The target is the DUF3320 domain-containing protein from Bradyrhizobium.

Target sequence: MKAAPASVAQPDRDRFYDVGYRGTLRSMVDHVVETEGPIYFDVLVDRIARAHGCMRSGETVQKIVASSLGRNRFPTTNEGEREVIWPQDAAERSLSPYRGAGGRDHGGIPLPELAGLVGLLRSAGLEETEEIIRGMQEHFGLGRLAASTRERFEEAVAAAN

Starting binder sequence: MSKSEKREERQKRLEKEVDEMNRSFERRKKVFEKRSADLSDNGGGDEGFKAFREYYAARFQQYKESYKQDIAYLRRVVERLNQ

Here is the predicted structure of the unmutated complex.
Amino acid sequence: MKAAPASVAQPDRDRFYDVGYRGTLRSMVDHVVETEGPIYFDVLVDRIARAHGCMRSGETVQKIVASSLGRNRFPTTNEGEREVIWPQDAAERSLSPYRGAGGRDHGGIPLPELAGLVGLLRSAGLEETEEIIRGMQEHFGLGRLAASTRERFEEAVAAAN
Amino acid sequence: MSKSEKREERQKRLEKEVDEMNRSFERRKKVFEKRSADLSDNGGGDEGFKAFREYYAARFQQYKESYKQDIAYLRRVVERLNQ
């Protein structure tokens, strides 16, 4: 059995699917959401899968995590096809304070939080959209700015308006 | 507003935002600590769950260290504009 830092104690894959394990999974899901929320559902699934030994995030794993997450326990919003899961006490979901990158890449940070970063850069004195996008690029350490990344930063600028 | 007044205003606004970021970080830290304690009380003898808790403590430590660098960046932005 291969030992990875994120899965030192690796439950049997069959346990992941067991009804008796559902309480444990629910507690893990709650921990991730309350600690890292707002969080994309796909990122949440990846967190849970990695904790269980580099499990792929296939449809069955996604459904089990969705079941453990439950309905109406946490506020949710959507960014197209991506669902964002919020901590239980989140009242405002169109803008979120920026909490730093925290080891996340820019694609793993929900748009309301990226809009929070735009707000910080504006408070620092960057005013034009291009200045703000360059600030975001520099902040995330991006050597080049792919078109899709620029589009996403532009969405964050718009959301911060 | 004079250049000097603009520089002071910019610095004050950023420090206010950094203070809010620090309060948010402390709130997340308290949530992490509370959830870790609650999970232990709810039958945290499951080895998979114990390992998950340890994994997440390590992740939170990494977040803490990255967070300091993120704050330092924002201060450098103000510093450059105040030149």
């Amino acid at each position: 059995m291969k030992a990875a830092p994120a899965s030192v104690a690796q439950p049997d894959r069959d346990r992941f699917y067991d009804v008796g394990y559902r309480g444990t999974l629910r507690s893990m899901v709650d921990h991730v959401v309350e600690t890292e929320g707002p969080i994309y559902f796909d990122v949440l699934v990846d967190r849970i899968a990695r904790a269980h030994g580099c499990m792929r995030s296939g449809e069955t794993v996604q459904k089990i995590v969705a079941s453990s997450l439950g309905r109406n326990r946490f506020p949710t919003t959507n960014e197209g096809e991506r669902e964002v899961i919020w901590p239980q006490d989140a009242a405002e979901r169109s803008l979120s304070p920026y909490r730093g990158a925290g080891g996340r890449d820019h694609g793993g940070i929900p748009l309301p939080e990226l809009a929070g970063l735009v707000g910080l850069l504006r408070s620092a004195g960057l005013e034009e959209t291009e200045e703000i996008i360059r600030g975001m690029q520099e902040h995330f350490g991006l050597g080049r700015l792919a078109a899709s990344t620029r589009e996403r930063f532009e969405e964050a600028v718009a959301a911060a308006n | 507003m004079s250049k000097s007044e603009k520089r002071e205003e910019r610095q004050k606004r950023l420090e206010k935002e950094v203070d809010e970021m620090n309060r948010s970080f402390e709130r997340r830290k308290k949530v992490f600590e509370k959830r870790s304690a609650d999970l232990s009380d709810n039958g945290g003898g499951d080895e998979g769950f114990k390992a998950f808790r340890e994994y997440y403590a390590a992740r939170f430590q990494q977040y803490k260290e990255s967070y300091k660098q993120d704050i330092a960046y924002l201060r450098r932005v103000v510093e450059r504009l105040n030149q």

All structures and outcomes described here are computed predictions, and none has been checked by measurement.

The first trial makes the mutation E17K in helix 1 of the binder, and predicted affinity decreases. The glutamate lies against target L120 and S123 and hydrogen bonds to the serine. Lysine touches both but loses that bond. Contacts also shift along binder helix 2, where D70 lets go of target G100 and A101, so the cost may not be purely local. The starting design remains the template, the best design so far, on which each trial is built and against which it is judged.

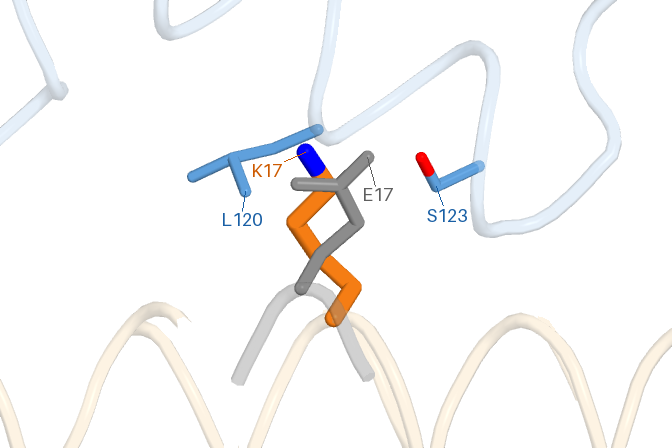
Binder mutation E17K beside target L120 and S123, with the old side chain in gray, the new one in orange and target residues in blue. These views use one predicted model apiece and draw its polar contacts as dashes; the discussion ignores those that don't recur across predictions.

With R80K, in helix 2, predicted affinity decreases. Both side chains form a salt bridge with target E138, so a lost charge pair is not the explanation. Arginine's broad guanidinium group may engage the carboxylate better than lysine's amine does, but the contacts do not settle this.

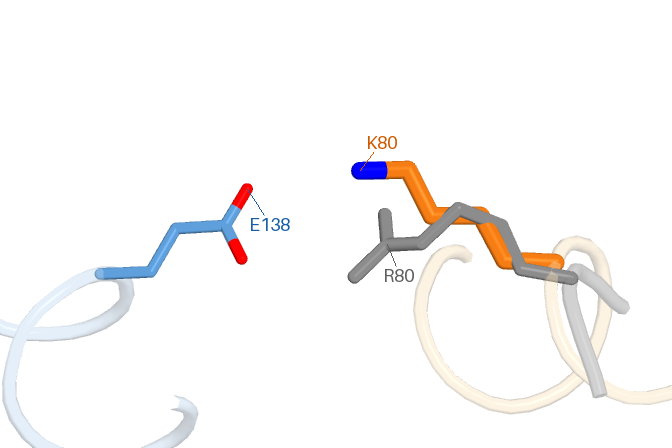
Binder mutation R80K with target E138.

D70E lengthens an acidic side chain in helix 2 by one carbon, and predicted affinity decreases sharply. The aspartate sits against target G100 and H139 and hydrogen bonds to the backbone of A101. With glutamate, the binder cannot be placed reliably on the target, leaving no new contacts to inspect. One possibility is that a longer charged group is hard to accommodate beside this target loop.

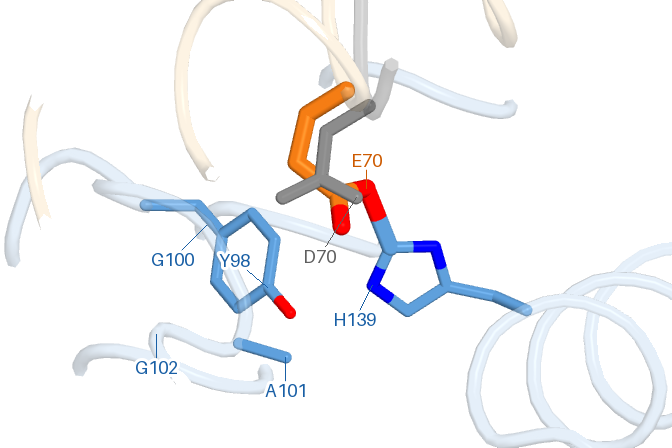
Binder mutation D70E among target Y98, G100, A101, G102 and H139.

R13N and R35N, made together in helix 1, leave predicted affinity about the same. Binder N13 preserves the arginine's contact with target S123, including the hydrogen bond to its backbone. Binder N35 still touches target H31 but no longer reaches E34. Neither positive charge appears essential, although the pair offers no gain and is not adopted.

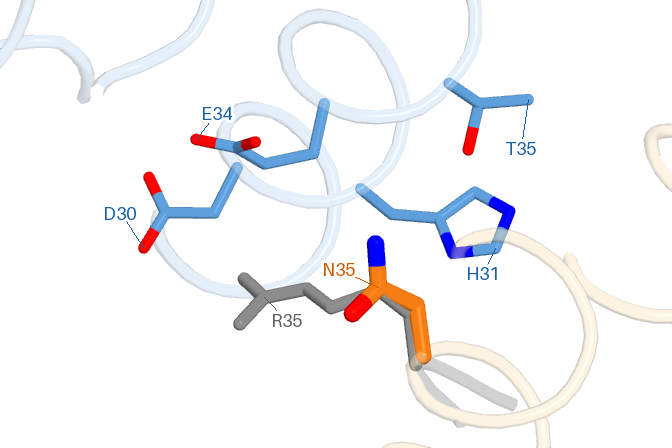
Binder mutation R35N near target D30, H31, E34 and T35.

The next trial combines R13T and M21L in helix 1. The result is a large decrease in predicted affinity. Threonine stays against target S123 but lacks the backbone hydrogen bond that arginine and asparagine both make, while leucine keeps methionine's contact with target L120. The missing bond is a plausible cause, as is threonine's modest helix propensity. Branched leucine could also fit less well than flexible methionine, and the paired change cannot separate these possibilities.

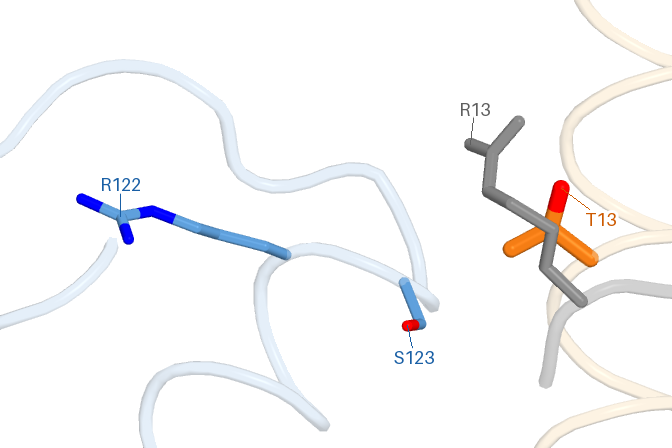
Binder mutation R13T with target R122 and S123.

When Y56W and R80E are introduced in helix 2, predicted affinity decreases. Binder Y56 rests on target V32 and E36 and hydrogen bonds to E36. The bulkier tryptophan instead touches target H31 and bonds to T35. At binder position 80, reversing the charge removes the salt bridge to target E138 and leaves no lasting contact. Either mutation could account for the outcome.

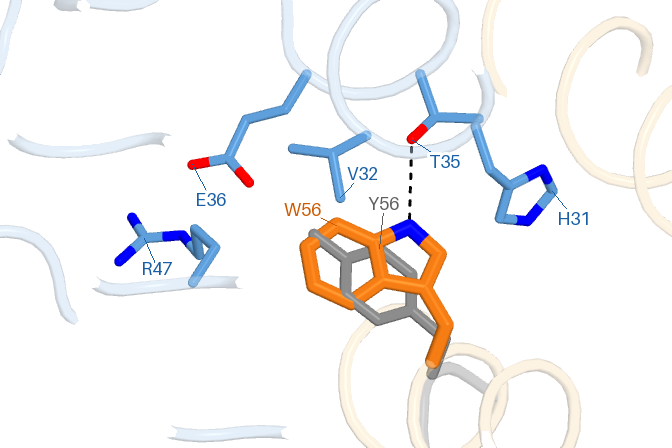
Binder mutation Y56W among target H31, V32, T35, E36 and R47.

R10E in helix 1 is tried with E47H in helix 2, and predicted affinity decreases steeply. In the template, R10 only grazes target S123, A124 and G125, and binder E47 has no persistent partner on the target. The mutant has no dependable bound arrangement, which such sparse original contacts do not explain. Altered charge balance or helix stability might be involved.

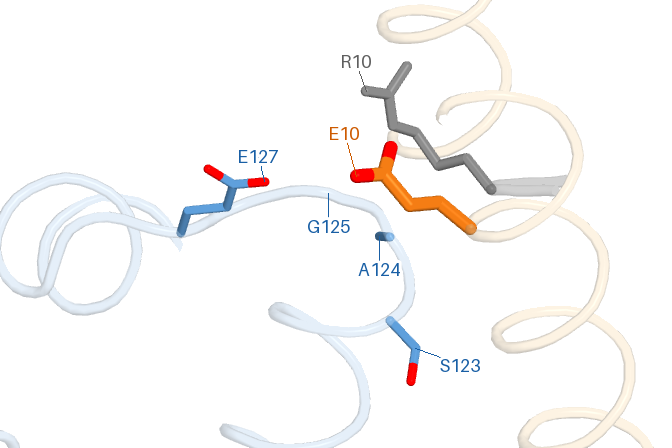
Binder mutation R10E near target S123, A124, G125 and E127.

D70V, in helix 2, brings a large increase in predicted affinity. Valine gives up the aspartate's contacts with target G100, A101 and H139 and settles against target Y98. Further along the helix, binder Y63 gains hydrogen bonds to target E36 and R104, while binder S66 loses its contact with target G102.

A reasonable inference is that this site prefers a nonpolar side chain. Burying a carboxylate means stripping away its water, a cost that a hydrogen bond may not repay, whereas valine can lie against an aromatic ring with little such penalty. That reading also fits D70E. The D70V design becomes the template.

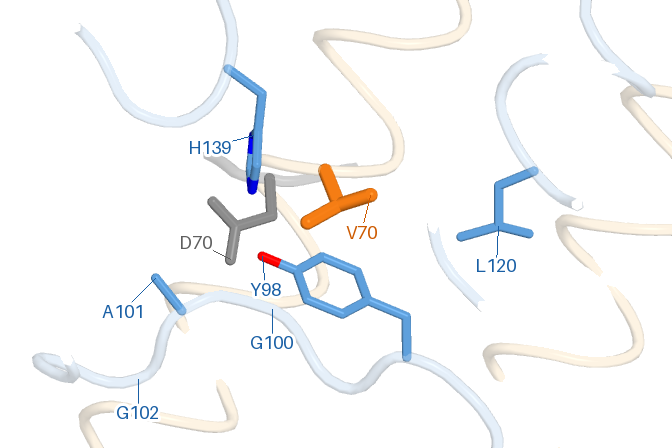
Binder mutation D70V among target Y98, G100, A101, G102, L120 and H139.

Adding F49V and R59I, both in helix 2, increases predicted affinity. Binder F49 lies across target T24, S27 and M28, whereas the smaller valine only brushes that area. Binder R59 forms a salt bridge with target E36 and a hydrogen bond to the G102 backbone, but it also sits close to the positive charge of target R47. Isoleucine sacrifices both polar interactions and keeps the contact with R47, which binder Y55 now touches too.

Relief of charge repulsion may outweigh the lost bonds, but neither mutation is tested alone, so neither can take the credit. Both join D70V in the template.

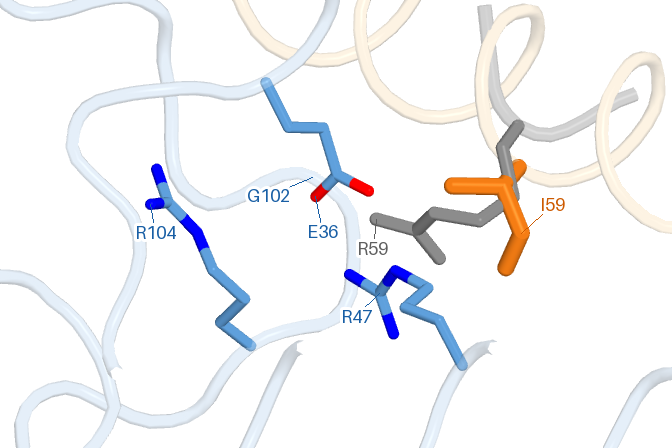
Binder mutation R59I with target E36, R47, G102 and R104.

Y73F removes a hydroxyl group from helix 2, and predicted affinity is essentially unchanged. The tyrosine's hydrogen bonds to target E138 and the G135 backbone disappear. The phenylalanine ring remains against target E138 and H139 and also meets L121 and G135. Ring packing seems to matter more here than the hydroxyl, or to compensate for its loss. The template keeps Y73.

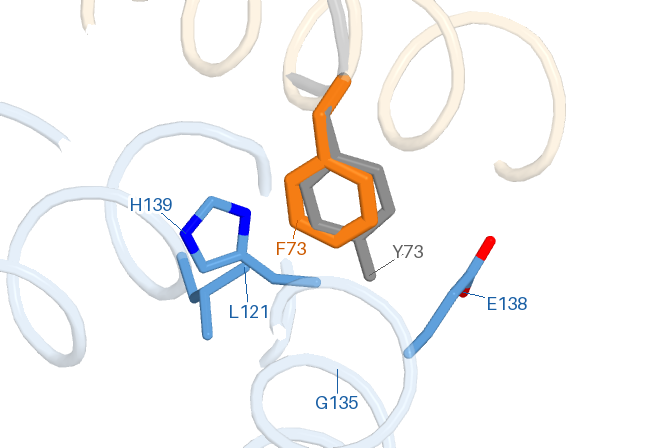
Binder mutation Y73F beside target L121, G135, E138 and H139.

Pairing Y63H with L81I in helix 2 makes no appreciable difference to predicted affinity. Histidine retains the tyrosine's hydrogen bond to target E36 and its contacts with R99 and G102, but loses R104. Isoleucine keeps target G125 and loses L126. A smaller polar ring apparently can do much of the work of binder Y63, though neither mutation is carried forward.

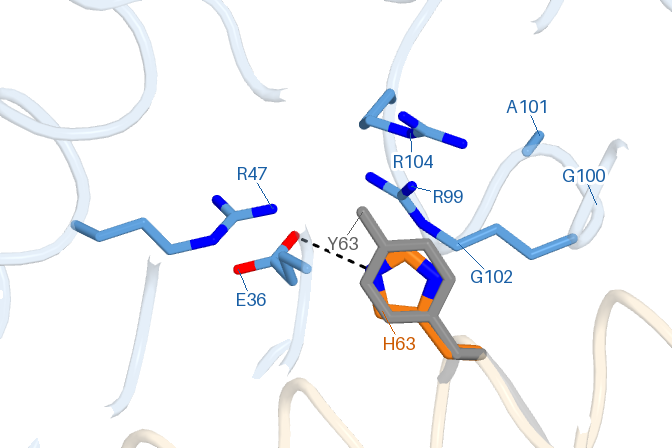
Binder mutation Y63H among target E36, R47, R99, G102 and R104.

G43D, in the loop between the binder's helices, is combined with L81Q near the end of helix 2. Predicted affinity holds about level. Aspartate adds a hydrogen bond to target T24 where glycine has no regular contact, and glutamine covers target G125 and L126 as leucine does. The template stays as it is.

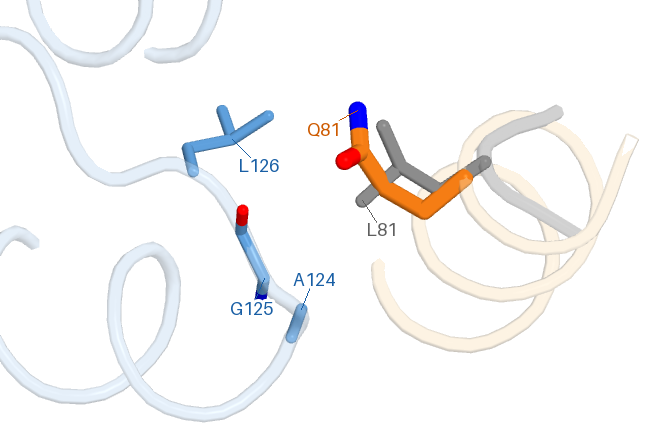
Binder mutation L81Q, from its pairing with G43D, beside target A124, G125 and L126.

G43D on its own leaves predicted affinity much as it was, and is not kept. The hydrogen bond to target T24 forms again. A bond from a loop may gain little overall, since it replaces bonds to water and can restrict a flexible segment.

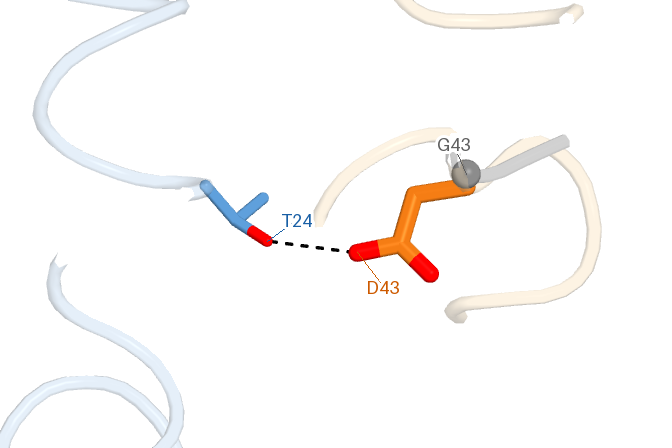
Binder mutation G43D with target T24.

For L81Q alone, predicted affinity is also about the same. Glutamine again preserves leucine's contacts with target G125 and L126, suggesting that this end of the helix does not require a strongly hydrophobic residue. The two single trials indicate that the earlier pair was not hiding a gain cancelled by a loss. L81 stays in the template.

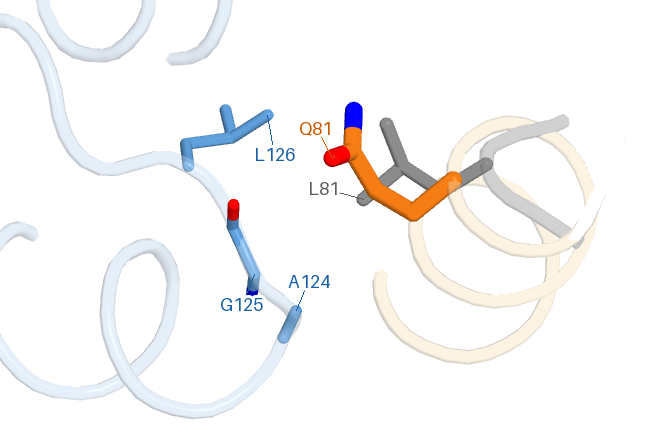
Binder mutation L81Q alone, with target A124, G125 and L126.

V70L enlarges a nonpolar side chain in helix 2, with no clear change in predicted affinity. Leucine keeps valine's contact with target Y98 and also reaches L120. Across the residues tried at binder position 70, both aliphatic ones fare much better than both acids, so nonpolar character appears to count for more than exact size. The template retains valine.

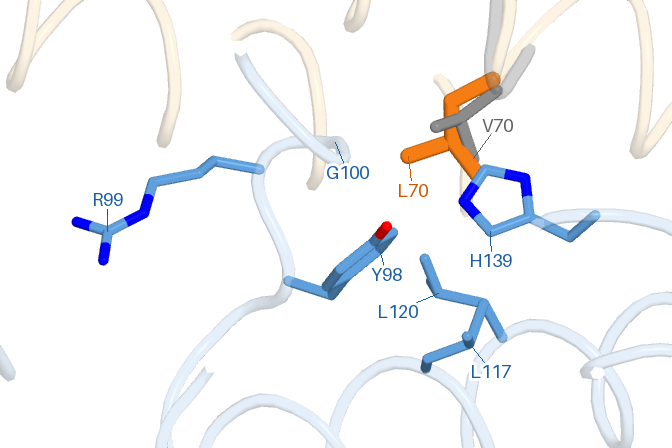
Binder mutation V70L among target Y98, R99, G100, L117, L120 and H139.

After V78S, in helix 2, predicted affinity stays roughly constant. Valine rests on target A124, which serine hardly reaches. Binder R10 and L14 now contact that alanine, while binder R13 and E17 lose their hydrogen bonds to target S123. These gains and losses may offset each other, and the mutation is set aside.

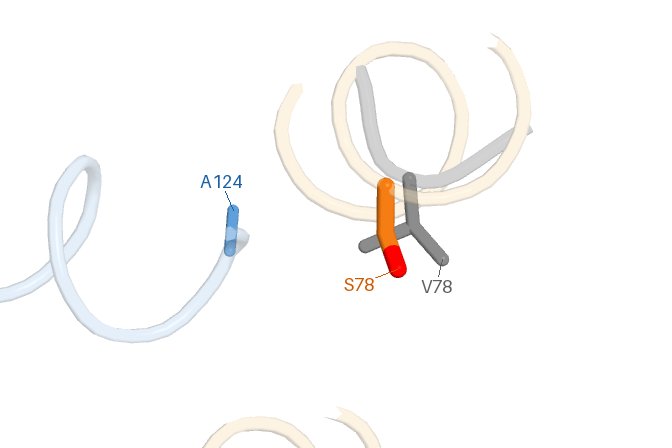
Binder mutation V78S with target A124.

G48N places a side chain near the start of helix 2, and predicted affinity shows no real change. Glycine makes only glancing contact with the target. Asparagine lies against target P11, D12 and Y21, hydrogen bonding to Y21 and the D12 backbone. As with G43D, the cost of taking polar groups out of water may cancel the benefit, so a more extensive interface need not be a better one. The template keeps glycine.

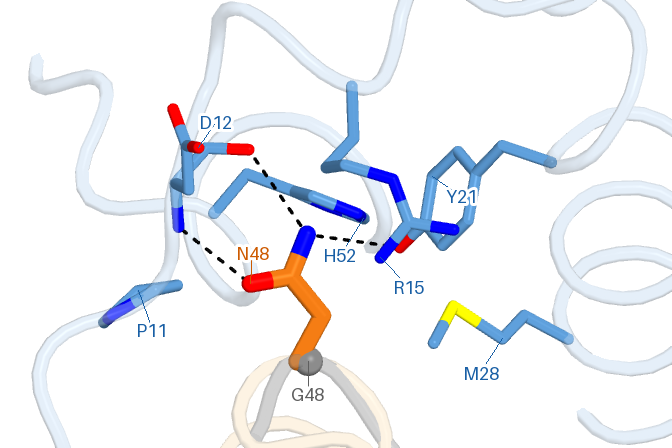
Binder mutation G48N among target P11, D12, R15, Y21, M28 and H52.

The best design overall carries D70V, F49V and R59I, with a large increase in predicted affinity over the start.

Final binder sequence: MSKSEKREERQKRLEKEVDEMNRSFERRKKVFEKRSADLSDNGGGDEGVKAFREYYAAIFQQYKESYKQVIAYLRRVVERLNQ

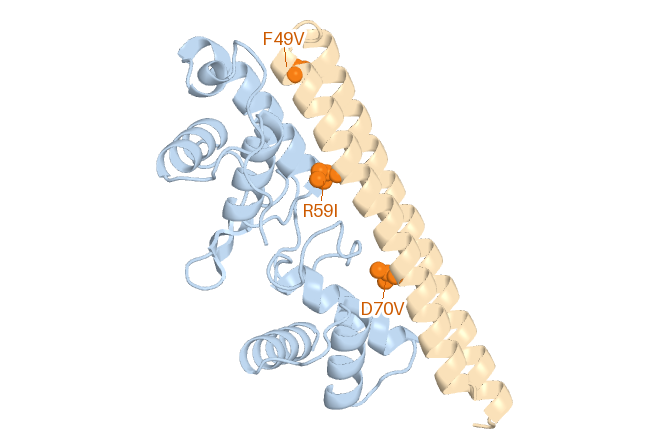
The whole final complex, with the target in pale blue, the binder in pale orange and the mutated binder side chains V49, I59 and V70 as orange spheres.

Against this target, the predictions most clearly favor an aliphatic residue, valine or leucine, at binder position 70 beside target Y98. They also favor isoleucine at binder position 59, next to target R47, in combination with valine at 49. Binder aromatics F32, F52, Y55 and Y56 cover the target helices around H31, V32, T35 and R47, although none is tested individually. Binder position 63 appears suited to a ring that can hydrogen bond to target E36, and position 73 to an aromatic ring against target E138 and H139, with or without a hydroxyl.

Among the binder's polar contacts, the predictions favor arginine over lysine at 80, opposite target E138, and glutamate over lysine at 17, opposite target S123. It seems prudent to keep a residue at binder position 13 that bonds to that serine's backbone. Binder positions 35, 78 and 81 tolerate the polar replacements tried, while extra hydrogen bonds from 43 and 48 bring no predicted gain. The predictions argue against an acid at 70, and against the pairs R13T with M21L, Y56W with R80E, and R10E with E47H, in which the individual contributions remain unresolved.